Researcher: The site on this glutathione S-transferase family protein from Alphaproteobacteria mixes oily helical surfaces with charged and polar groups. How can a minibinder cover the former while satisfying the latter?

The target is MTSEVHAAYGGHFAPKNLAETAKAQEEVKRRTYATLAGHYARMDGILSGNGGEWYLGKRSFADTFLYVLERWIEQTPLSIDDYPALRAHRARMEADEGVRLALKRQDMEPVG

The starting binder is SENEEIEARYQELMERFRELQARAMELERRAAEGEEEIDEEELYRLQITYLAILLVPGQFEIAFYYQPPRDPERLRRMLEDFEEILDELEERMN

In silico complex, binder last:
């Protein structure tokens, strides 16, 4: 699941790999964002369906993967506010001291 | 060329990352099933180190493949940081 979301972001970062004309590149981006919205909705539903705190019901490596995707949404026209379980999860991760240290190590800030 | 050398180094580190990732996920699976004696604080520290690693490939790929022009000094520093974090992840699993 998360690797499919990662691959779908290719249409955001490099539409030229998928289309040669500017008009076709705009269509690739539009389709990319529609595909991404579906993925975020599915992840939001899985998280809430497992209790809303941790993606698989207990804190695991899946939550680190999810958090990366929760950051990446900010580079798109999509809004995390449309995915309330993901929004709460992202805030929970960014409240964690270790996560904040990992971000600082990479010269990044919490997204909020 | 310089870009070919940088890309080759990145692919070497990614191969190592995939191997360490598989080890980390197996360790977590074994711990969840009672087959591994690693406490929750150690698992947490592995997850945090793993998060730091996960942030690097995306940044590198954007800088190298998707947003030219390339800055070789920045790219090499990113690879040095990547290798350092991979070393740390491996140490935590030993």
């Amino acid at each position: 699941m998360t690797s499919e979301v990662h691959a779908a972001y290719g249409g955001h970062f490099a539409p030229k790999n998928l289309a040669e004309t500017a008009k076709a590149q705009e269509e690739v981006k539009r389709r990319t964002y529609a595909t991404l919205a579906g993925h975020y909705a599915r992840m939001d539903g899985i998280l809430s369906g497992n209790g809303g705190e941790w993606y698989l019901g207990k804190r695991s490596f899946a939550d680190t993967f999810l958090y990366v995707l929760e950051r990446w949404i900010e580079q798109t026209p999509l809004s995390i506010d449309d995915y309330p379980a993901l929004r709460a999860h992202r805030a929970r991760m960014e409240a964690d001291e270790g996560v904040r240290l990992a971000l600082k190590r990479q010269d990044m800030e919490p997204v909020g | 060329s310089e870009n070919e050398e940088i890309e080759a180094r990145y692919q070497e580190l990614m191969e190592r990352f995939r191997e360490l990732q598989a080890r980390a996920m197996e360790l977590e699976r074994r711990a969840a099933e009672g087959e591994e004696e690693i406490d929750e604080e150690e698992l947490y520290r592995l997850q945090i180190t793993y998060l730091a690693i996960l942030l690097v490939p995306g940044q590198f790929e954007i800088a190298f493949y998707y947003q030219p022009p390339r800055d070789p000094e920045r790219l090499r520093r990113m690879l040095e940081d990547f290798e350092e974090i991979l070393d740390e992840l491996e140490e935590r699993m030993n």

Modeller: Its second helix supplies most contacts, flanked by the first and third. All structures and binding effects here are computed, reflecting how a structure prediction model rates the interface, and none is measured.

Researcher: Take the binder replacements Glu28Tyr+Leu54Tyr. Glu28 touches target Ser60 and Phe61, hydrogen-bonding to the latter's backbone; Leu54 meets target Thr64, Phe65 and Val68.

Modeller: Predicted affinity falls sharply. Tyr28 loses the hydrogen bond and Tyr54 loses Thr64, so either ring may fit poorly.

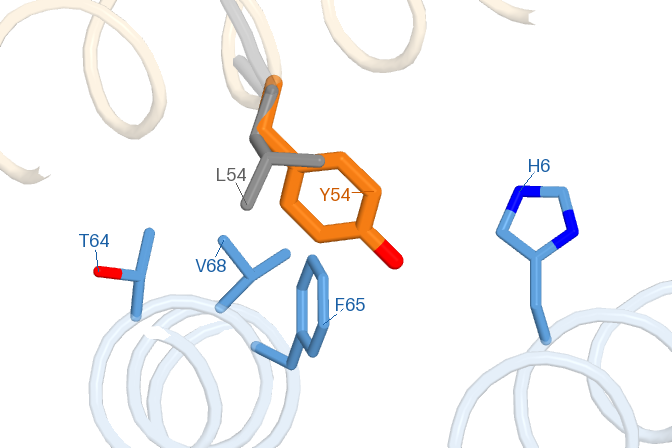
Leu54Tyr near Thr64, Phe65 and Val68, with the old side chain gray, the new orange and target residues blue. Throughout, dashed lines are the polar contacts of just the one model drawn; the text follows the consensus of the predictions, so the two can differ.

Researcher: And Tyr50Leu+Glu88Trp? Tyr50 rests on target Phe61, and Glu88 forms a salt bridge with target Arg105.

Modeller: That candidate is a poorer predicted binder. Leu50 keeps Phe61 and adds target Phe65, but Trp88 finds no lasting partner. Losing the charge pair may outweigh the added contact.

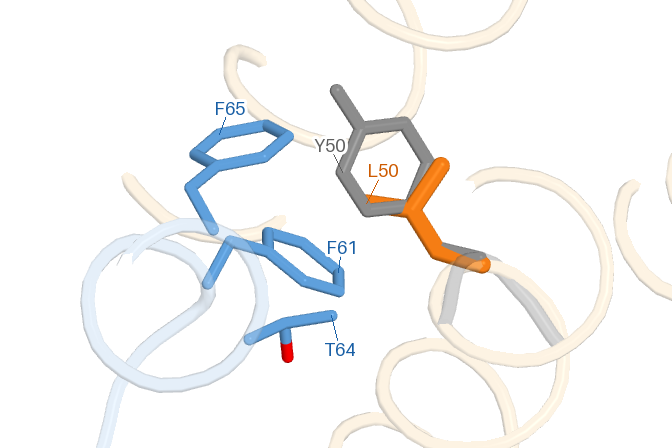
Tyr50Leu with target Phe61, Thr64 and Phe65.

Researcher: What about Ala52Gln+Ile85Asp? Ala52 grazes target Ala102, Arg105 and Gln106; Ile85 leans on Arg105.

Modeller: The pair is predicted to be neutral, so the starting design stays. Gln52 settles against Ala102 and Arg105, and Asp85 makes a salt bridge with Arg105. Stripping water from these polar groups may offset the gains.

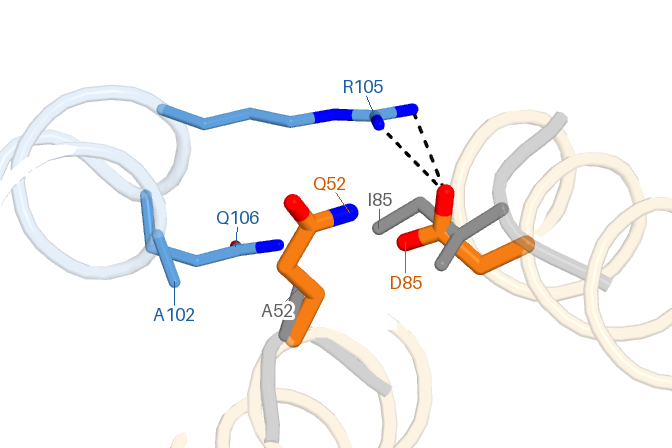
Ala52Gln+Ile85Asp with target Ala102, Arg105 and Gln106.

Researcher: Consider Ile48Phe+Glu61Asp. Ile48 covers target Gly98 and Val99, while binder Glu61 has no persistent target contact.

Modeller: The modelled interface deteriorates. Phe48 retains only Gly98, and Asp61 stays unengaged. A flat ring may suit this spot less than a branched chain.

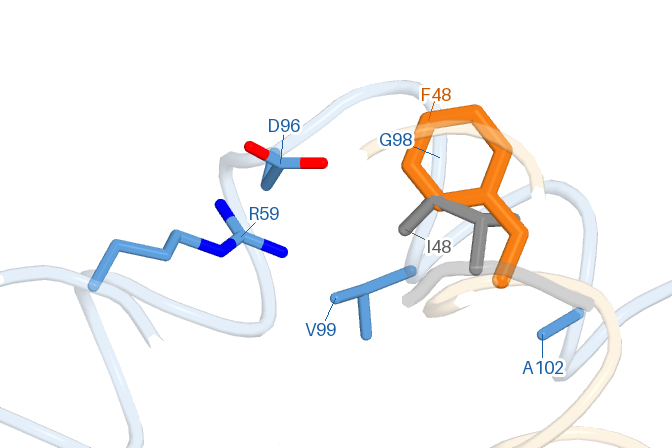
Ile48Phe near target Gly98 and Val99.

Researcher: How does Tyr44Glu+Gln47Leu fare? Tyr44 lies against target Arg59 and Asp96, hydrogen-bonding to Asp96 and the Gly98 backbone. Gln47 hydrogen-bonds to Arg59 and touches target Ser60 and Phe61.

Modeller: It is far inferior by the score. Glu44 pairs with Arg59 but puts negative charge beside Asp96, and Leu47 keeps only Phe61. Repulsion and the loss of these residues' hydrogen bonds probably outweigh the salt bridge.

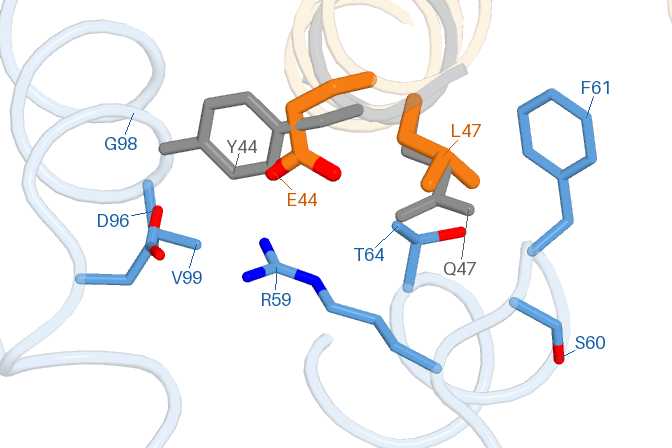
Tyr44Glu+Gln47Leu near target Arg59, Phe61 and Asp96.

Researcher: And Leu55Ile+Glu61Asp? Leu55 contacts target Gln106 and Met108; binder Glu61, again, has no steady partner.

Modeller: Predicted affinity falls. Ile55 keeps both neighbours, but binder Gln59 loses Met108 and Gln47 its bond to target Arg59. Branching nearer the backbone may shift the helix, though Asp61 could contribute, here and previously.

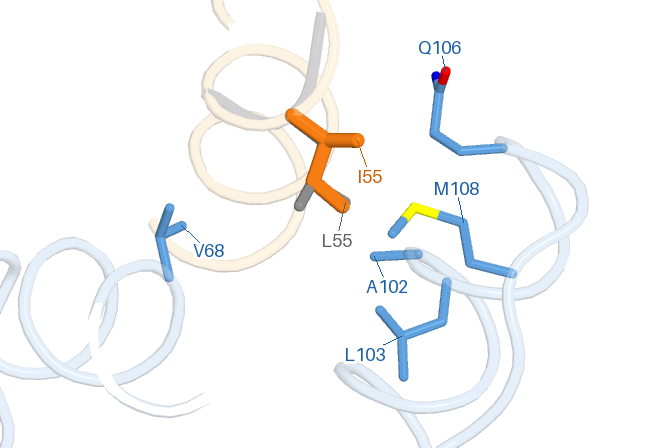
Leu55Ile near target Gln106 and Met108.

Researcher: What of Leu46Phe+Leu51Gly? Leu46 skims target Phe61, and Leu51 nestles among target Thr64, Tyr67, Val99 and Ala102.

Modeller: The pair is predicted to be strongly deleterious, and the binder cannot be placed reliably. Glycine would empty that pocket and loosen the helix, a plausible cause, although Phe46 may share responsibility.

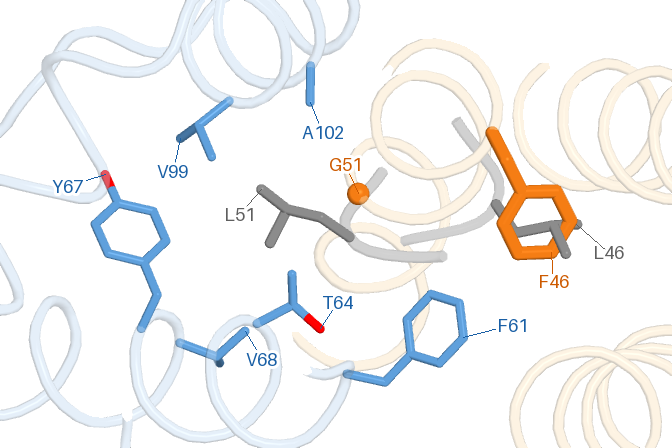
Leu46Phe+Leu51Gly near target Phe61, Thr64, Tyr67, Val99 and Ala102.

Researcher: Take Leu54Trp+Gln59Ile. Leu54 spans target Thr64, Phe65 and Val68; binder Gln59 touches target Met108.

Modeller: This is a much poorer predicted binder. Ile59 retains Met108, but Trp54 holds only Val68. As with tyrosine, the ring seems too bulky to sit where leucine does.

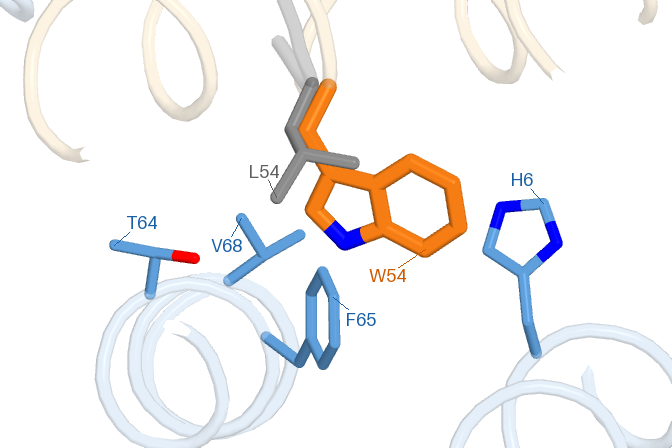
Leu54Trp with target Thr64, Phe65 and Val68.

Researcher: And Val56Pro+Tyr66Phe? Val56 brushes target Gln106, and Tyr66 lies over target Phe13 and Ala14.

Modeller: The candidate is inferior by the score. Pro56 meets Gln106 and Phe66 keeps both partners, while binder Gln47 loses its bond to target Arg59. Proline may distort the helix, but the contacts leave the cause unclear.

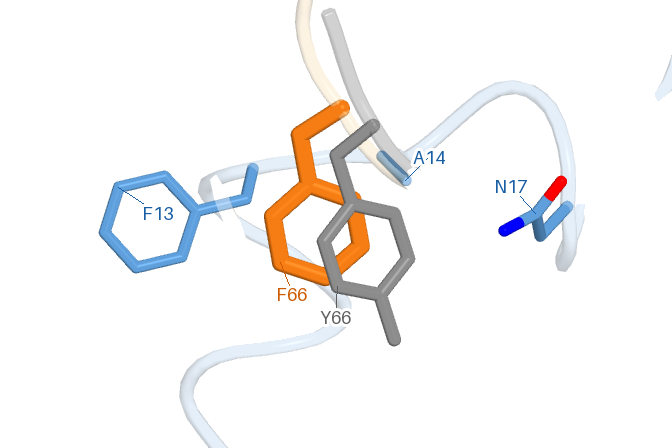
Tyr66Phe with target Phe13, Ala14 and Asn17.

Researcher: How about Gln21Leu+Leu46Val? Gln21 only just reaches target Phe65, as Leu46 does target Phe61.

Modeller: The modelled interface deteriorates greatly. Leu21 now rests against Phe65, Val46 stays marginal, and binder Gln47 again loses its hydrogen bond. These small changes don't explain so large a drop.

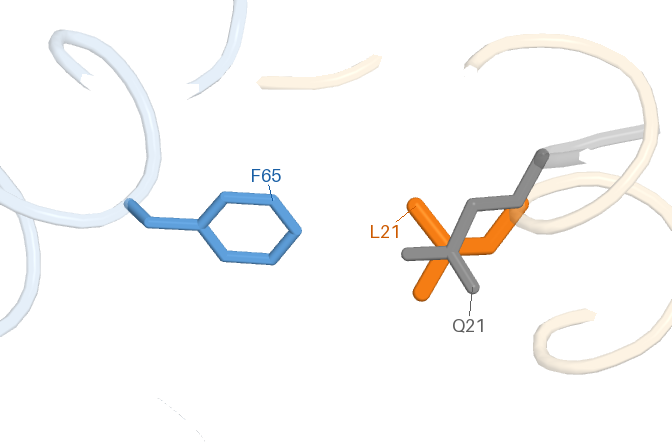
Gln21Leu beside target Phe65.

Researcher: Consider Gln47His+Asp81Asn. Gln47 hydrogen-bonds to target Arg59 and touches Ser60 and Phe61; Asp81 has no stable target contact.

Modeller: Predicted affinity rises, making this the running best. His47 keeps Ser60 and Phe61 without the Arg59 bond. Asn81 hydrogen-bonds to target Gln106, as does the backbone of binder Ala52, which also meets target Ala102. Securing Gln106 may be what helps, but neither replacement is isolated.

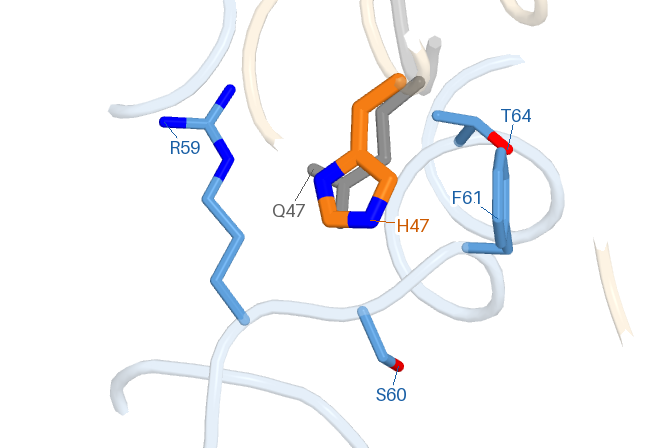
Gln47His with target Arg59, Ser60 and Phe61.

Researcher: On that design, what does Glu28Gln+Tyr50Phe do? Glu28 touches target Ser60 and Phe61 and bonds to the Phe61 backbone; Tyr50 now contacts Phe61 and Phe65.

Modeller: Predicted affinity drops steeply. Gln28 lacks the hydrogen bond, Phe50 loses Phe65, and binder Leu54 loses target Val68. Like tyrosine earlier, glutamine may be a poor substitute for a carboxylate accepting a backbone hydrogen bond, though Tyr50's hydroxyl could also matter.

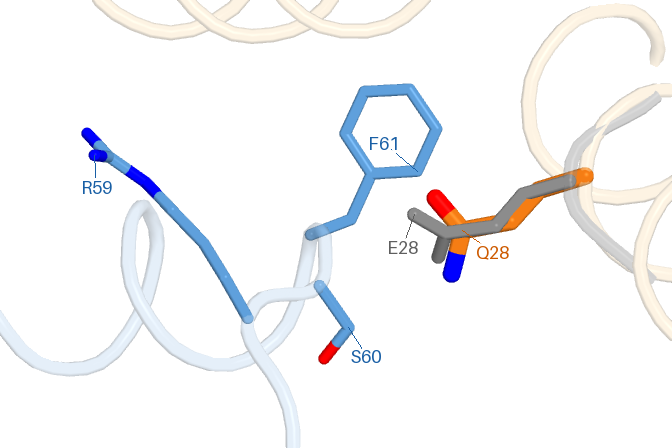
Glu28Gln with target Arg59, Ser60 and Phe61.

Researcher: And Leu46Lys+Leu54Asp? Leu46 now rests on target Phe61, and Leu54 on target Thr64, Phe65 and Val68.

Modeller: That is far inferior by the score, with no trustworthy placement of the binder. Both replacements bring charge to largely nonpolar surfaces, where shedding water is probably costly.

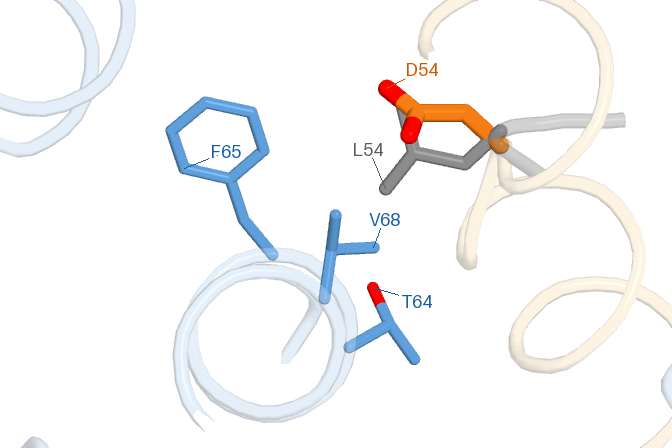
Leu54Asp with target Thr64, Phe65 and Val68.

Researcher: What about Leu51Tyr+Ile62Met? Leu51 sits among target Thr64, Tyr67, Val99 and Ala102, and Ile62 touches target Phe13.

Modeller: The result is a far poorer predicted binder. Tyr51 keeps only Thr64, Met62 disengages, and binder Leu55 loses target Leu103 and Gln106. Tyrosine likely overfills the pocket that glycine would leave empty.

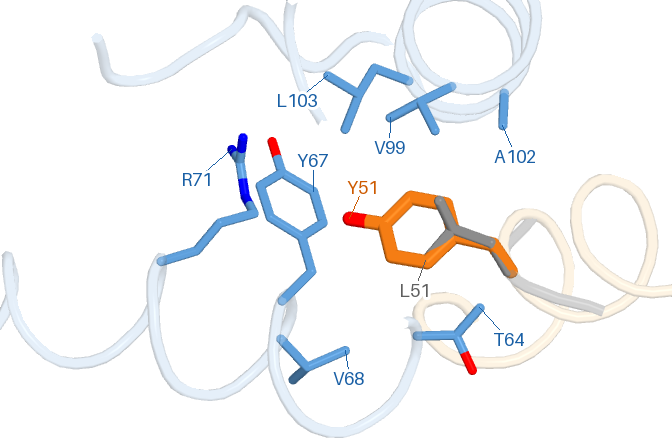
Leu51Tyr near target Thr64, Tyr67, Val99 and Ala102.

Researcher: Take Leu46Met+Ile62Arg. Leu46 contacts target Phe61, and Ile62 target Phe13.

Modeller: The modelled interface improves, and both replacements join the running best. Met46 keeps Phe61, while Arg62 only grazes target Phe13 and Gln75. Binder Tyr50 gains target Thr64, and Ala52 loses target Ala102. Flexible methionine may fit the ring better, but the contacts give no clear explanation.

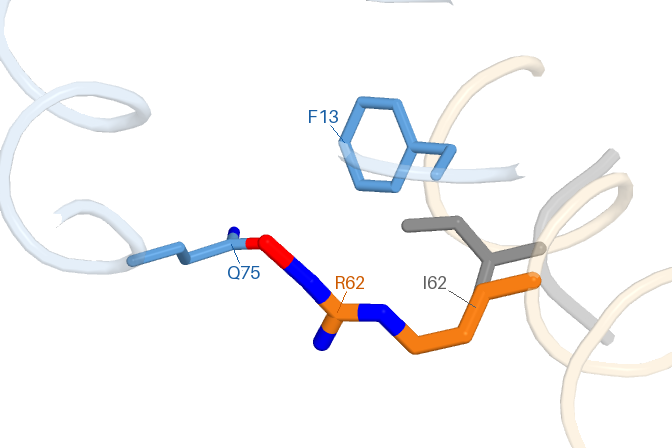
Ile62Arg with target Phe13 and Gln75.

Researcher: And Met25Leu+Gln59Asn? Met25 skims target Phe61, and binder Gln59 lies against target Met108.

Modeller: Predicted affinity is essentially unchanged, so neither is kept. Leu25 meets Phe61 more fully and binder Ala52 regains target Ala102, but the shorter Asn59 only brushes target Gln106 and Met108. Gains and losses may cancel.

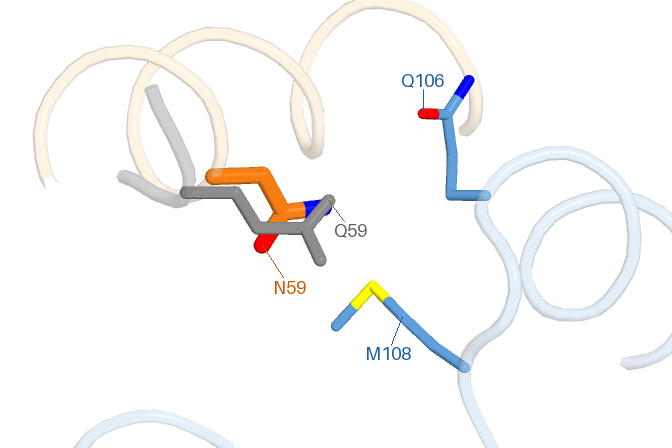
Gln59Asn with target Gln106 and Met108.

Researcher: Which design is best overall?

Modeller: The one carrying Leu46Met+Gln47His+Ile62Arg+Asp81Asn. It is a far better predicted binder than the start, with a confidently modelled interface.

Its sequence is SENEEIEARYQELMERFRELQARAMELERRAAEGEEEIDEEELYRMHITYLAILLVPGQFERAFYYQPPRDPERLRRMLENFEEILDELEERMN

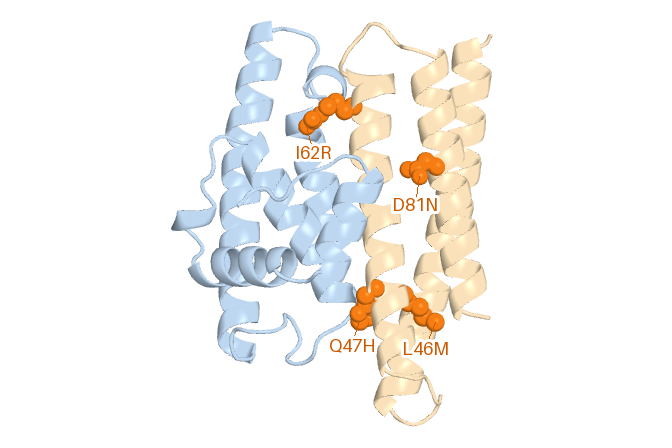
The final complex, with the target pale blue, the binder pale orange and side chains differing from the start as orange spheres.

Researcher: What does this target want from a binder?

Modeller: The predictions favor a snug aliphatic core: binder Leu51 in the pocket around target Tyr67 and Val99, Leu54 against Phe65 and Val68, and Ile48 and Leu55 alongside. Target Phe61 is surrounded by binder Ala24, Met46, His47 and Tyr50, while binder Tyr66 covers target Phe13.

Around that core, they favor well-placed polar partners: binder Glu28 for the target's Phe61 backbone, Tyr44 for Asp96 and the Gly98 backbone, Asn81 for Gln106, and Glu88 for Arg105. They disfavor large rings at binder positions 48, 51 and 54, glycine or charge in the core, proline in the contact helix, and an acid beside target Asp96. Since the replacements come in pairs, each single-position preference remains an inference.